# Substitutions in a minibinder against a Sphingomonadaceae MPN domain protein

Target sequence: MLAAWPGAAGHLAAVRAALLHCLEVGLESRPVLADYAAVVAYLRVLLAHSPREQIAMLFLDARNQLLAAEVGAPGTIDHAPFYPREILRRALELGAAGVIVGHNHPSGDLDPSAADRVVTAELAAGARALGMVVHDHLILARSGWRSMRAMGLVDP

Starting binder: SLLYDEVYSILEASLERGGPERFERAKRSLRRLARRSDSDDLRRAIRFVLRIMDDVEREYRRRRRR

Predicted complex (target, then binder):
Amino acid sequence: MLAAWPGAAGHLAAVRAALLHCLEVGLESRPVLADYAAVVAYLRVLLAHSPREQIAMLFLDARNQLLAAEVGAPGTIDHAPFYPREILRRALELGAAGVIVGHNHPSGDLDPSAADRVVTAELAAGARALGMVVHDHLILARSGWRSMRAMGLVDP
Amino acid sequence: SLLYDEVYSILEASLERGGPERFERAKRSLRRLARRSDSDDLRRAIRFVLRIMDDVEREYRRRRRR
């Protein structure tokens, strides 16, 4: 399940879970891309304080409605366990037309790594071959976030 | 206190972005979750979040009165 906020007791973890539930319902009520700030708010609560790199995936239908929001297995300390094949397999299972991915940097660094850039390009190319779109790859940290699409690192 | 302020800020932004109808939908969903939960911790947390949502709504409506 989702990682607890640092230093949290059971109450803080439960408050975080309730808050995430609330924010997720907000994402489900309209096209996800129509309210990018809501996506960022959700992902920041979900990932930004995690002590380990984790990947979240928002799978979207052809109308950009949220089909599912899922968190991948926790990665190693050095990198996110970002496997384009597995993400695309899951997207196909859900009948998704598009995906938004996000992962956190516990270090606080918002710049994508070389590995982040490579796997994002691989995911986008694979998605395109399957008639799907990778809409963005968001990098989250406690202090902020960055969009790899805005940096020109995600080709449509 | 710090937790209250942090949650308030997030929920306030959510209400401003999505409007009161979506906010009310989220409140209903939280109540449903609480009814189905076996966890006292989760039920207590949901009550905490719902109370803040009420506070956020009250301020939102105050700012929009004629």
């Amino acid at each position: 399940m989702l990682a607890a906020w640092p230093g949290a007791a059971g109450h803080l973890a439960a408050v975080r879970a309730a808050l995430l539930h609330c924010l997720e319902v907000g994402l489900e009520s309209r096209p996800v891309l129509a309210d990018y700030a809501a996506v960022v708010a959700y992902l920041r609560v979900l990932l930004a304080h995690s002590p380990r790199e984790q990947i979240a995936m928002l799978f979207l239908d052809a109308r950009n409605q949220l089909l599912a929001a899922e968190v991948g297995a926790p990665g190693t300390i050095d990198h996110a366990p970002f496997y384009p094949r597995e993400i695309l397999r899951r997207a196909l299972e859900l009948g998704a037309a598009g995906v938004i991915v996000g992962h956190n940097h516990p270090s606080g660094d918002l710049d994508p790594s070389a590995a982040d850039r490579v796997v994002t390009a691989e995911l986008a190319a694979g998605a395109r071959a399957l008639g799907m779109v990778v809409h963005d790859h968001l990098i989250l940290a406690r202090s902020g976030w960055r969009s790899m699409r805005a940096m020109g690192l995600v080709d449509p | 206190s710090l937790l209250y302020d942090e949650v308030y800020s997030i929920l306030e932004a959510s209400l401003e972005r999505g409007g009161p109808e979506r906010f009310e939908r989220a409140k209903r969903s939280l109540r449903r979750l609480a009814r189905r939960s076996d966890s006292d911790d989760l039920r207590r947390a949901i009550r905490f979040v719902l109370r803040i949502m009420d506070d956020v709504e009250r301020e939102y409506r105050r700012r929009r009165r004629r």

The target was an MPN domain-containing protein from Sphingomonadaceae, possibly a single domain of it, and the binder was a 66-residue, three-helix design. All structures were modeled, and every statement about binding is a prediction drawn from them, not a measurement.

The site ran along a helical stretch of the target, largely nonpolar at L12, A14, V15, A18, L19, C22, L23 and V25, with polar groups at H21, S29 and R30. Binder helix 1 lay against target L19 and L23 and reached target A37 and A38. Helix 2 ran from target A18 to R30, and helix 3 met target A14, V15 and C22. Below, residues belong to the binder unless marked as the target's.

## Contacts along the target helix

The mutant L11Y/F48M came out far behind the starting design in the prediction. L11 had rested on target L19 and F48 on target V15. Tyrosine may have been too bulky or polar for the leucine's place, but the mutant could not be placed reliably on the target, and the two effects could not be separated.

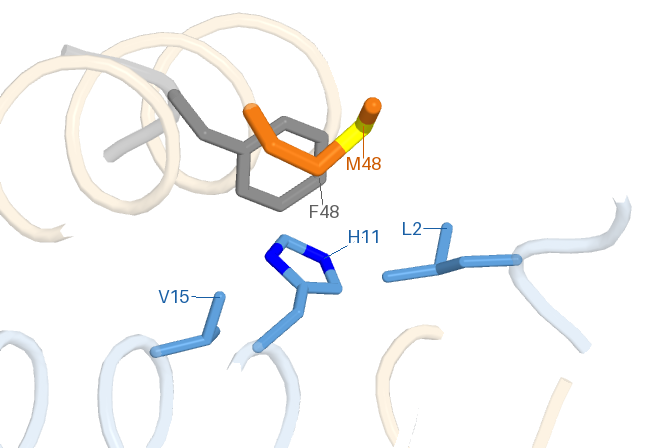
F48M near target L2, H11 and V15, with the old side chain in gray, the new one in orange and target residues in blue. Dashes in these pictures mark polar contacts in a single prediction; a bond that most other predictions lack is treated as absent in the text.

With L11M/L30F, predicted affinity decreased sharply. L30 had fitted against target A18 and H21, where a rigid aromatic ring might crowd the helices, while methionine offered target L19 a more flexible partner than L11. No dependable complex emerged to test either idea.

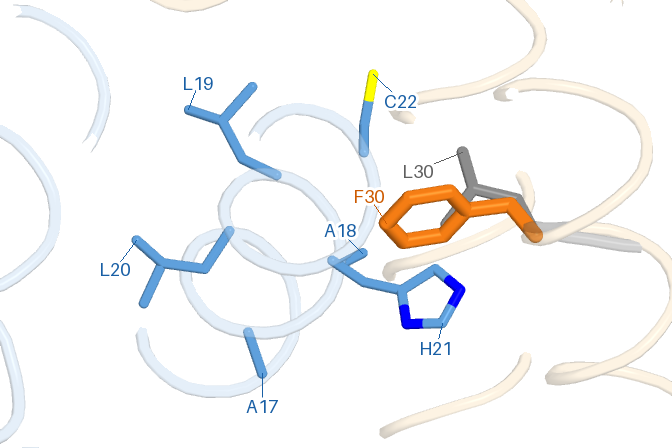
L30F laid onto the earlier pose, with target residues including A18, H21 and C22.

R17Q/A45P was strongly disfavored by the calculation. R17 had lain across target A37 and A38, and A45 against target A14 and V15; the new contacts were unresolved. Proline lacks the backbone NH that a helix uses for hydrogen bonding, so it may have distorted helix 3, though the shorter glutamine could also have contributed.

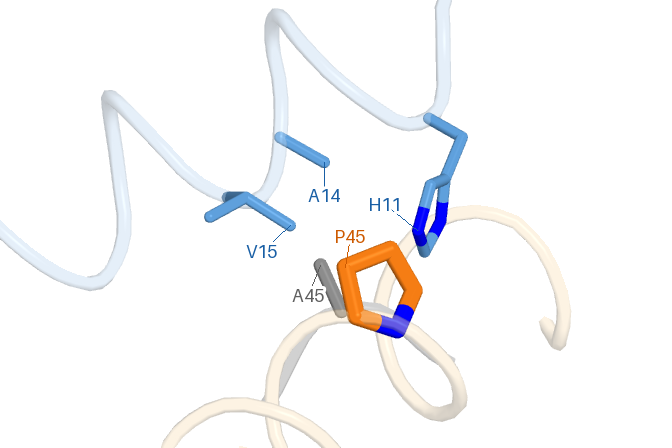
A45P beside target H11, A14 and V15.

Computed binding went down steeply for S29D/L33F. Both original residues had engaged target H21, S29 through a hydrogen bond and L33 through packing. A charge and a larger ring arriving together plausibly upset that arrangement, although the mutant's placement was too uncertain to show it.

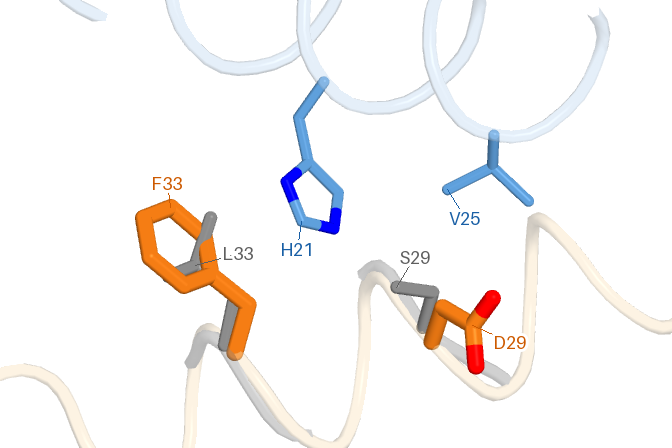
S29D and L33F overlaid on the earlier pose, near target H21 and V25.

S9A/S29I was predicted to weaken binding greatly. S9 had made no lasting contact, whereas isoleucine at 29 removed the hydroxyl available to target H21. That makes S29I the likelier cause, an inference without a trustworthy model behind it. The starting design remained the best so far.

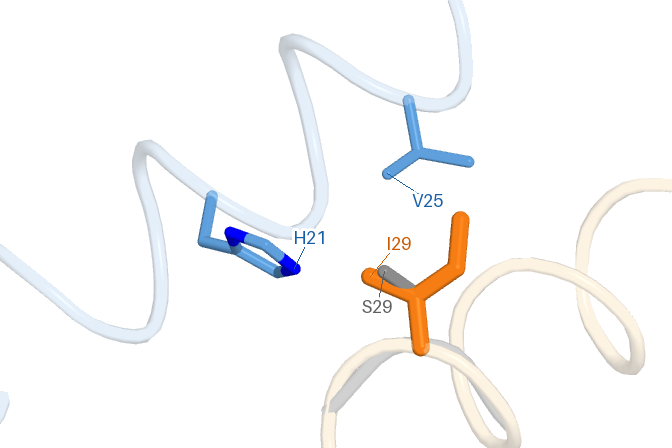
S29I superimposed on the earlier pose, with target H21 and V25.

## The binder's N-terminus and the surface around target H11

Predicted affinity increased with L3A/F48H. L3 had touched target L12 and V15, and alanine gave up those contacts, but Y4 took over the same patch and L2 settled against target R16. At 48, packing on target V15 was exchanged for a hydrogen bond to target H11. Histidine keeps a flat ring while adding nitrogens that can pair with a polar neighbor. Either change could explain the gain, and both were carried forward in the new best design so far.

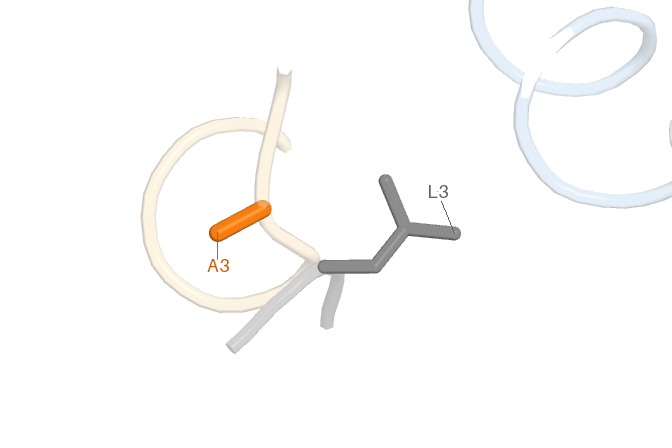
L3A with the old binder laid onto the new pose, and no target residue near enough to draw.

L33P/D41N came out behind that design in the prediction. D41 had only grazed target A14, while N41 formed a hydrogen bond to the backbone of target G10, and Y4 gained one to target H11. However, P33 lost the leucine's contact with target H21. That loss, perhaps with strain from proline in helix 2, appeared to outweigh the additions.

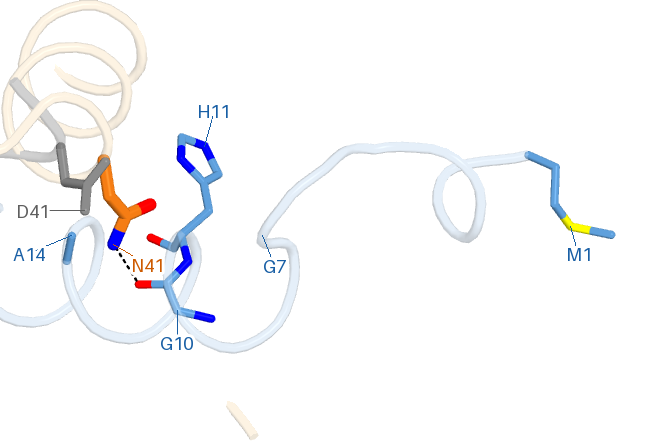
D41N with target M1, G7, G10, H11 and A14.

For L2E/E6M, computed binding went far down. L2 had leaned on target R16, and E6 had hydrogen-bonded to target H49, a role methionine fills poorly. Glutamate at 2 might seem a natural partner for arginine, yet no credible bound arrangement was found.

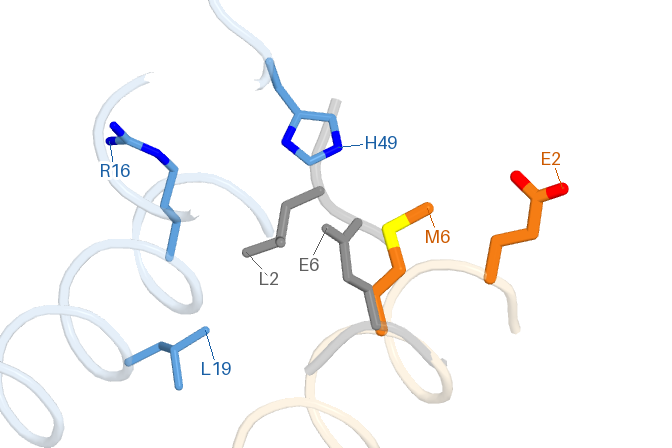
L2E and E6M placed on the earlier pose, near target R16, L19 and H49.

The calculation heavily disfavored L2D/G18L. G18 had no regular target contact, and the mutant's position was undetermined. Aspartate may have been a poor replacement for leucine against the nonpolar stem of target R16, or replacing glycine may have disturbed the end of helix 1.

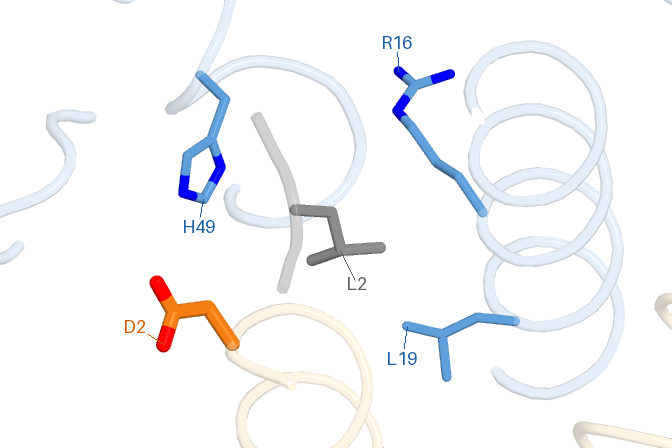
L2D mapped onto the earlier pose, with target R16, L19 and H49.

## Helix 1 and its neighbors

L2P/R17Y was predicted to weaken binding by a wide margin. In the best design so far, R17 lay along target D35, A37 and A38 and formed a salt bridge with that aspartate. Neutral tyrosine could not keep the charge pair and found no stable partner. The binder adopted a different pose, with P2 just brushing target R44 where L2 had met target R16.

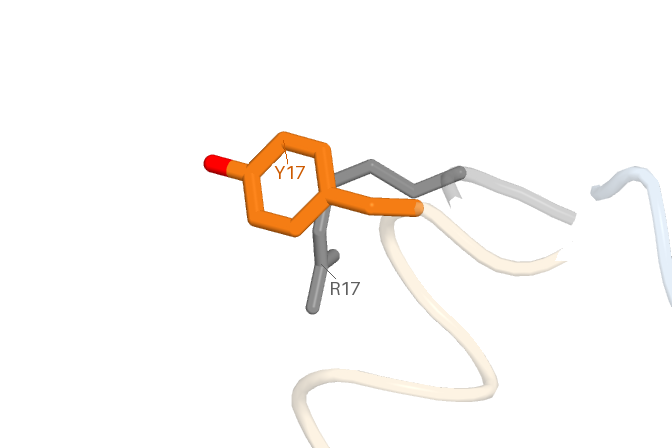
R17Y with the old binder overlaid on the new pose, and no target residue within drawing range.

Predicted affinity decreased greatly with V7Y/R44L. V7 had sat against target L19, while R44 had scarcely reached target H11. A tyrosine ring in a space filled by valine is a plausible source of crowding, but the new contacts could not be established.

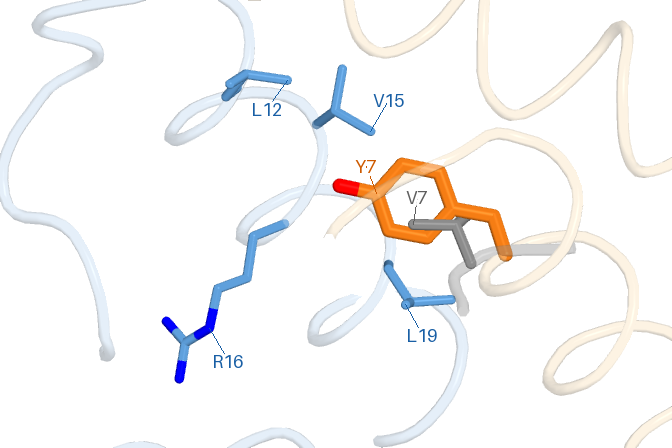
V7Y among target L12, V15, R16 and L19.

Y4R/V49L finished far behind in the prediction. Arginine abandoned the patch at target L12 and V15, consistent with a charged side chain suiting that nonpolar surface poorly. The longer residue at 49 shifted from target V15 and A18 to target A18 and L19. Although R25 and A26 gained contact with target V25, H48 lost its hydrogen bond, I10 left target V45 and L30 left target C22.

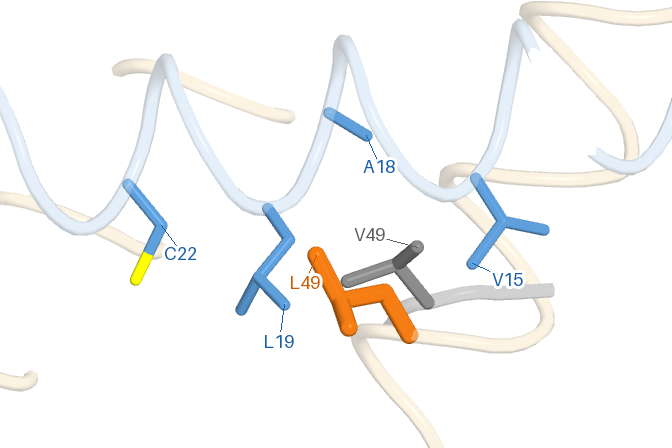
V49L facing target V15, A18, L19 and C22.

Computed binding went down with R17I/L33I. I17 gave up the salt bridge, instead touching target L27 and A38 and making a backbone hydrogen bond with target R30. Residue 33 moved from target H21 to target W5. The shifted pose brought L11 and S14 onto target C22, but took Y4 off its patch and broke the hydrogen bond between R22 and target S29, apparently a poor exchange.

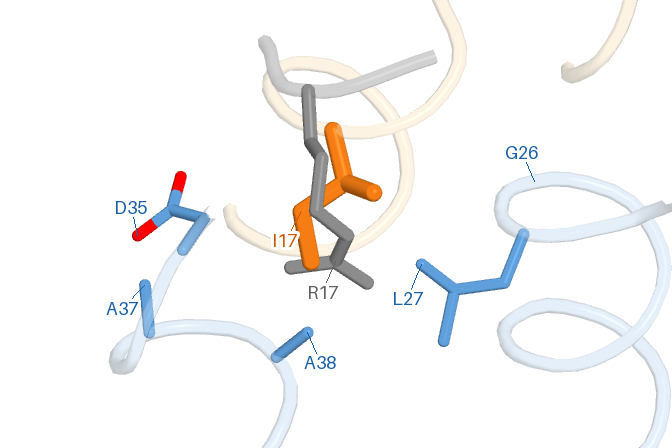
R17I with the old binder laid onto the new pose, near target G26, L27, D35, A37 and A38.

S14M/R17V was markedly disfavored by the calculation. S14 had only skimmed target L23, and methionine added packing on target C22. The short, neutral V17, however, hardly reached target D35, while Y4 lost its packing and H48 its bond to target H11. Added nonpolar contact seemingly could not compensate for loosening both ends of the interface.

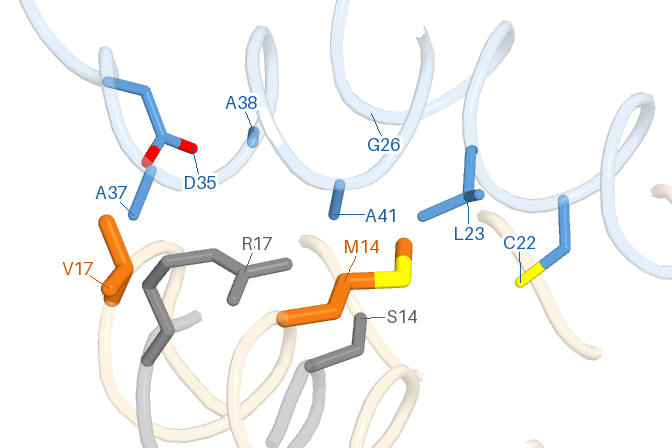
S14M and R17V with target residues including C22, L23, D35, A37 and A38.

## Position 6 and the small side chains of helix 3

E6G/V49A brought a large decrease in predicted affinity. Glycine removed the side chain that bonded to target H49 and tends to destabilize helices, while alanine offered less surface than V49 to target V15 and A18. Either could have mattered, and the modeled complex was too doubtful to distinguish them.

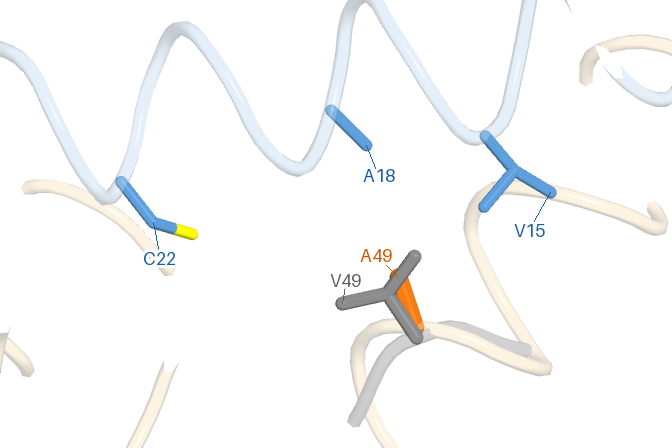
V49A opposite target V15, A18 and C22.

E6L/A45V was predicted to weaken binding severely. Leucine could not reproduce the hydrogen bond to target H49, and branched valine may have been too large where A45 approached target A14 and V15. No reliable placement resulted, and L3A/F48H remained the best design so far.

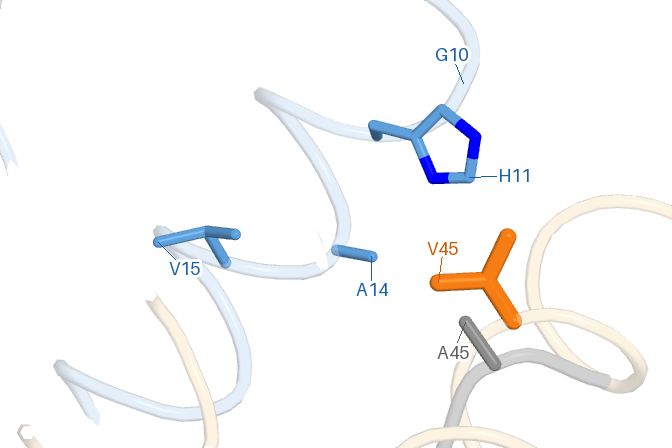
A45V next to target G10, H11, A14 and V15.

## The surface from target L19 to R30

I10V/R22M came out ahead in the prediction, and both substitutions were kept. Valine preserved isoleucine's contacts with target L19, L23 and V45. R22 had hydrogen-bonded to target S29 but also pressed against the like charge of target R30; neutral M22 lay on target G26 instead. R25 and A26 gained contact with target V25, while R17 lost its salt bridge. Relief of charge repulsion is a reasonable explanation, though the smaller V10 may also have eased the fit.

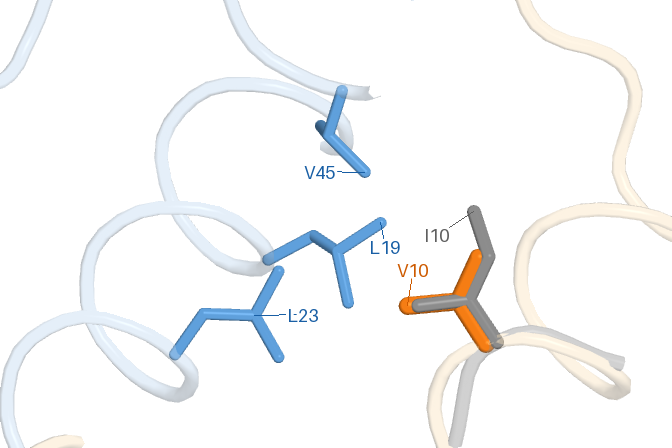
I10V against target L19, L23 and V45.

With V10L/M22R, computed binding went down sharply from the new best design so far. V10 had met target L19, L23 and V45, and M22 target G26; their replacements could not be located with confidence. Arginine may have restored the repulsion, but it had allowed a defined complex alongside I10, so leucine's different branching probably mattered too.

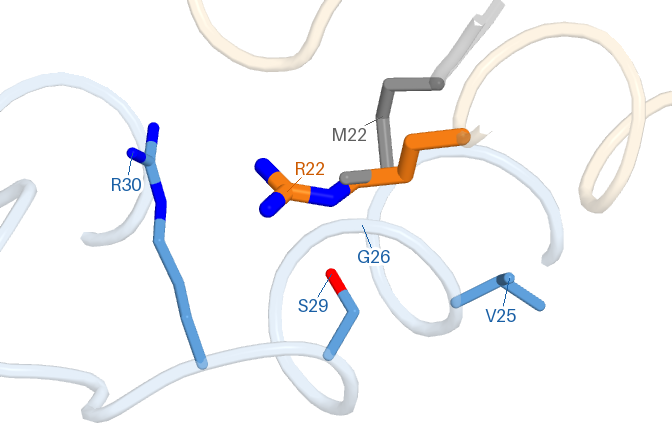
M22R near target V25, G26, S29 and R30.

## The whole interface

The best design overall was L3A/I10V/R22M/F48H, with a confidently modeled interface and a predicted affinity far above the start.

Final binder: SLAYDEVYSVLEASLERGGPEMFERAKRSLRRLARRSDSDDLRRAIRHVLRIMDDVEREYRRRRRR

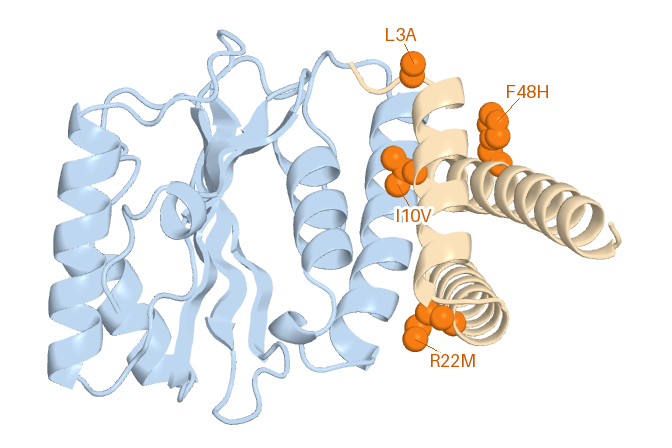
The final complex, with the target in pale blue, the binder in pale orange and side chains that differ from the start as orange spheres.

The predictions favored a center of small to medium nonpolar side chains: V7, V10 and L11 around target L19, A45 and V49 over target V15, and A26, L30 and M53 around target C22. At one end, they favored L2 on target R16 and an aromatic Y4 on target L12 and V15, with a small residue between them. At the other, they favored neutral M22 on target G26 and the long R17 over target A37 and A38, even without its salt bridge.

Hydrogen bonds bordered this center, from Y4 and H48 to target H11, E6 to target H49, R25 to target S29, and binder S29 to target H21, on which L33 also rested.

The calculation disfavored mutants with prolines in helices, aromatic rings at 7, 11, 30 or 33, acids at 2, or replacements for E6, R17 or S29. Because substitutions always came in pairs, these preferences are inferences. Together they point toward compact packing, preserved polar partners and no positive charge pressed against target R30.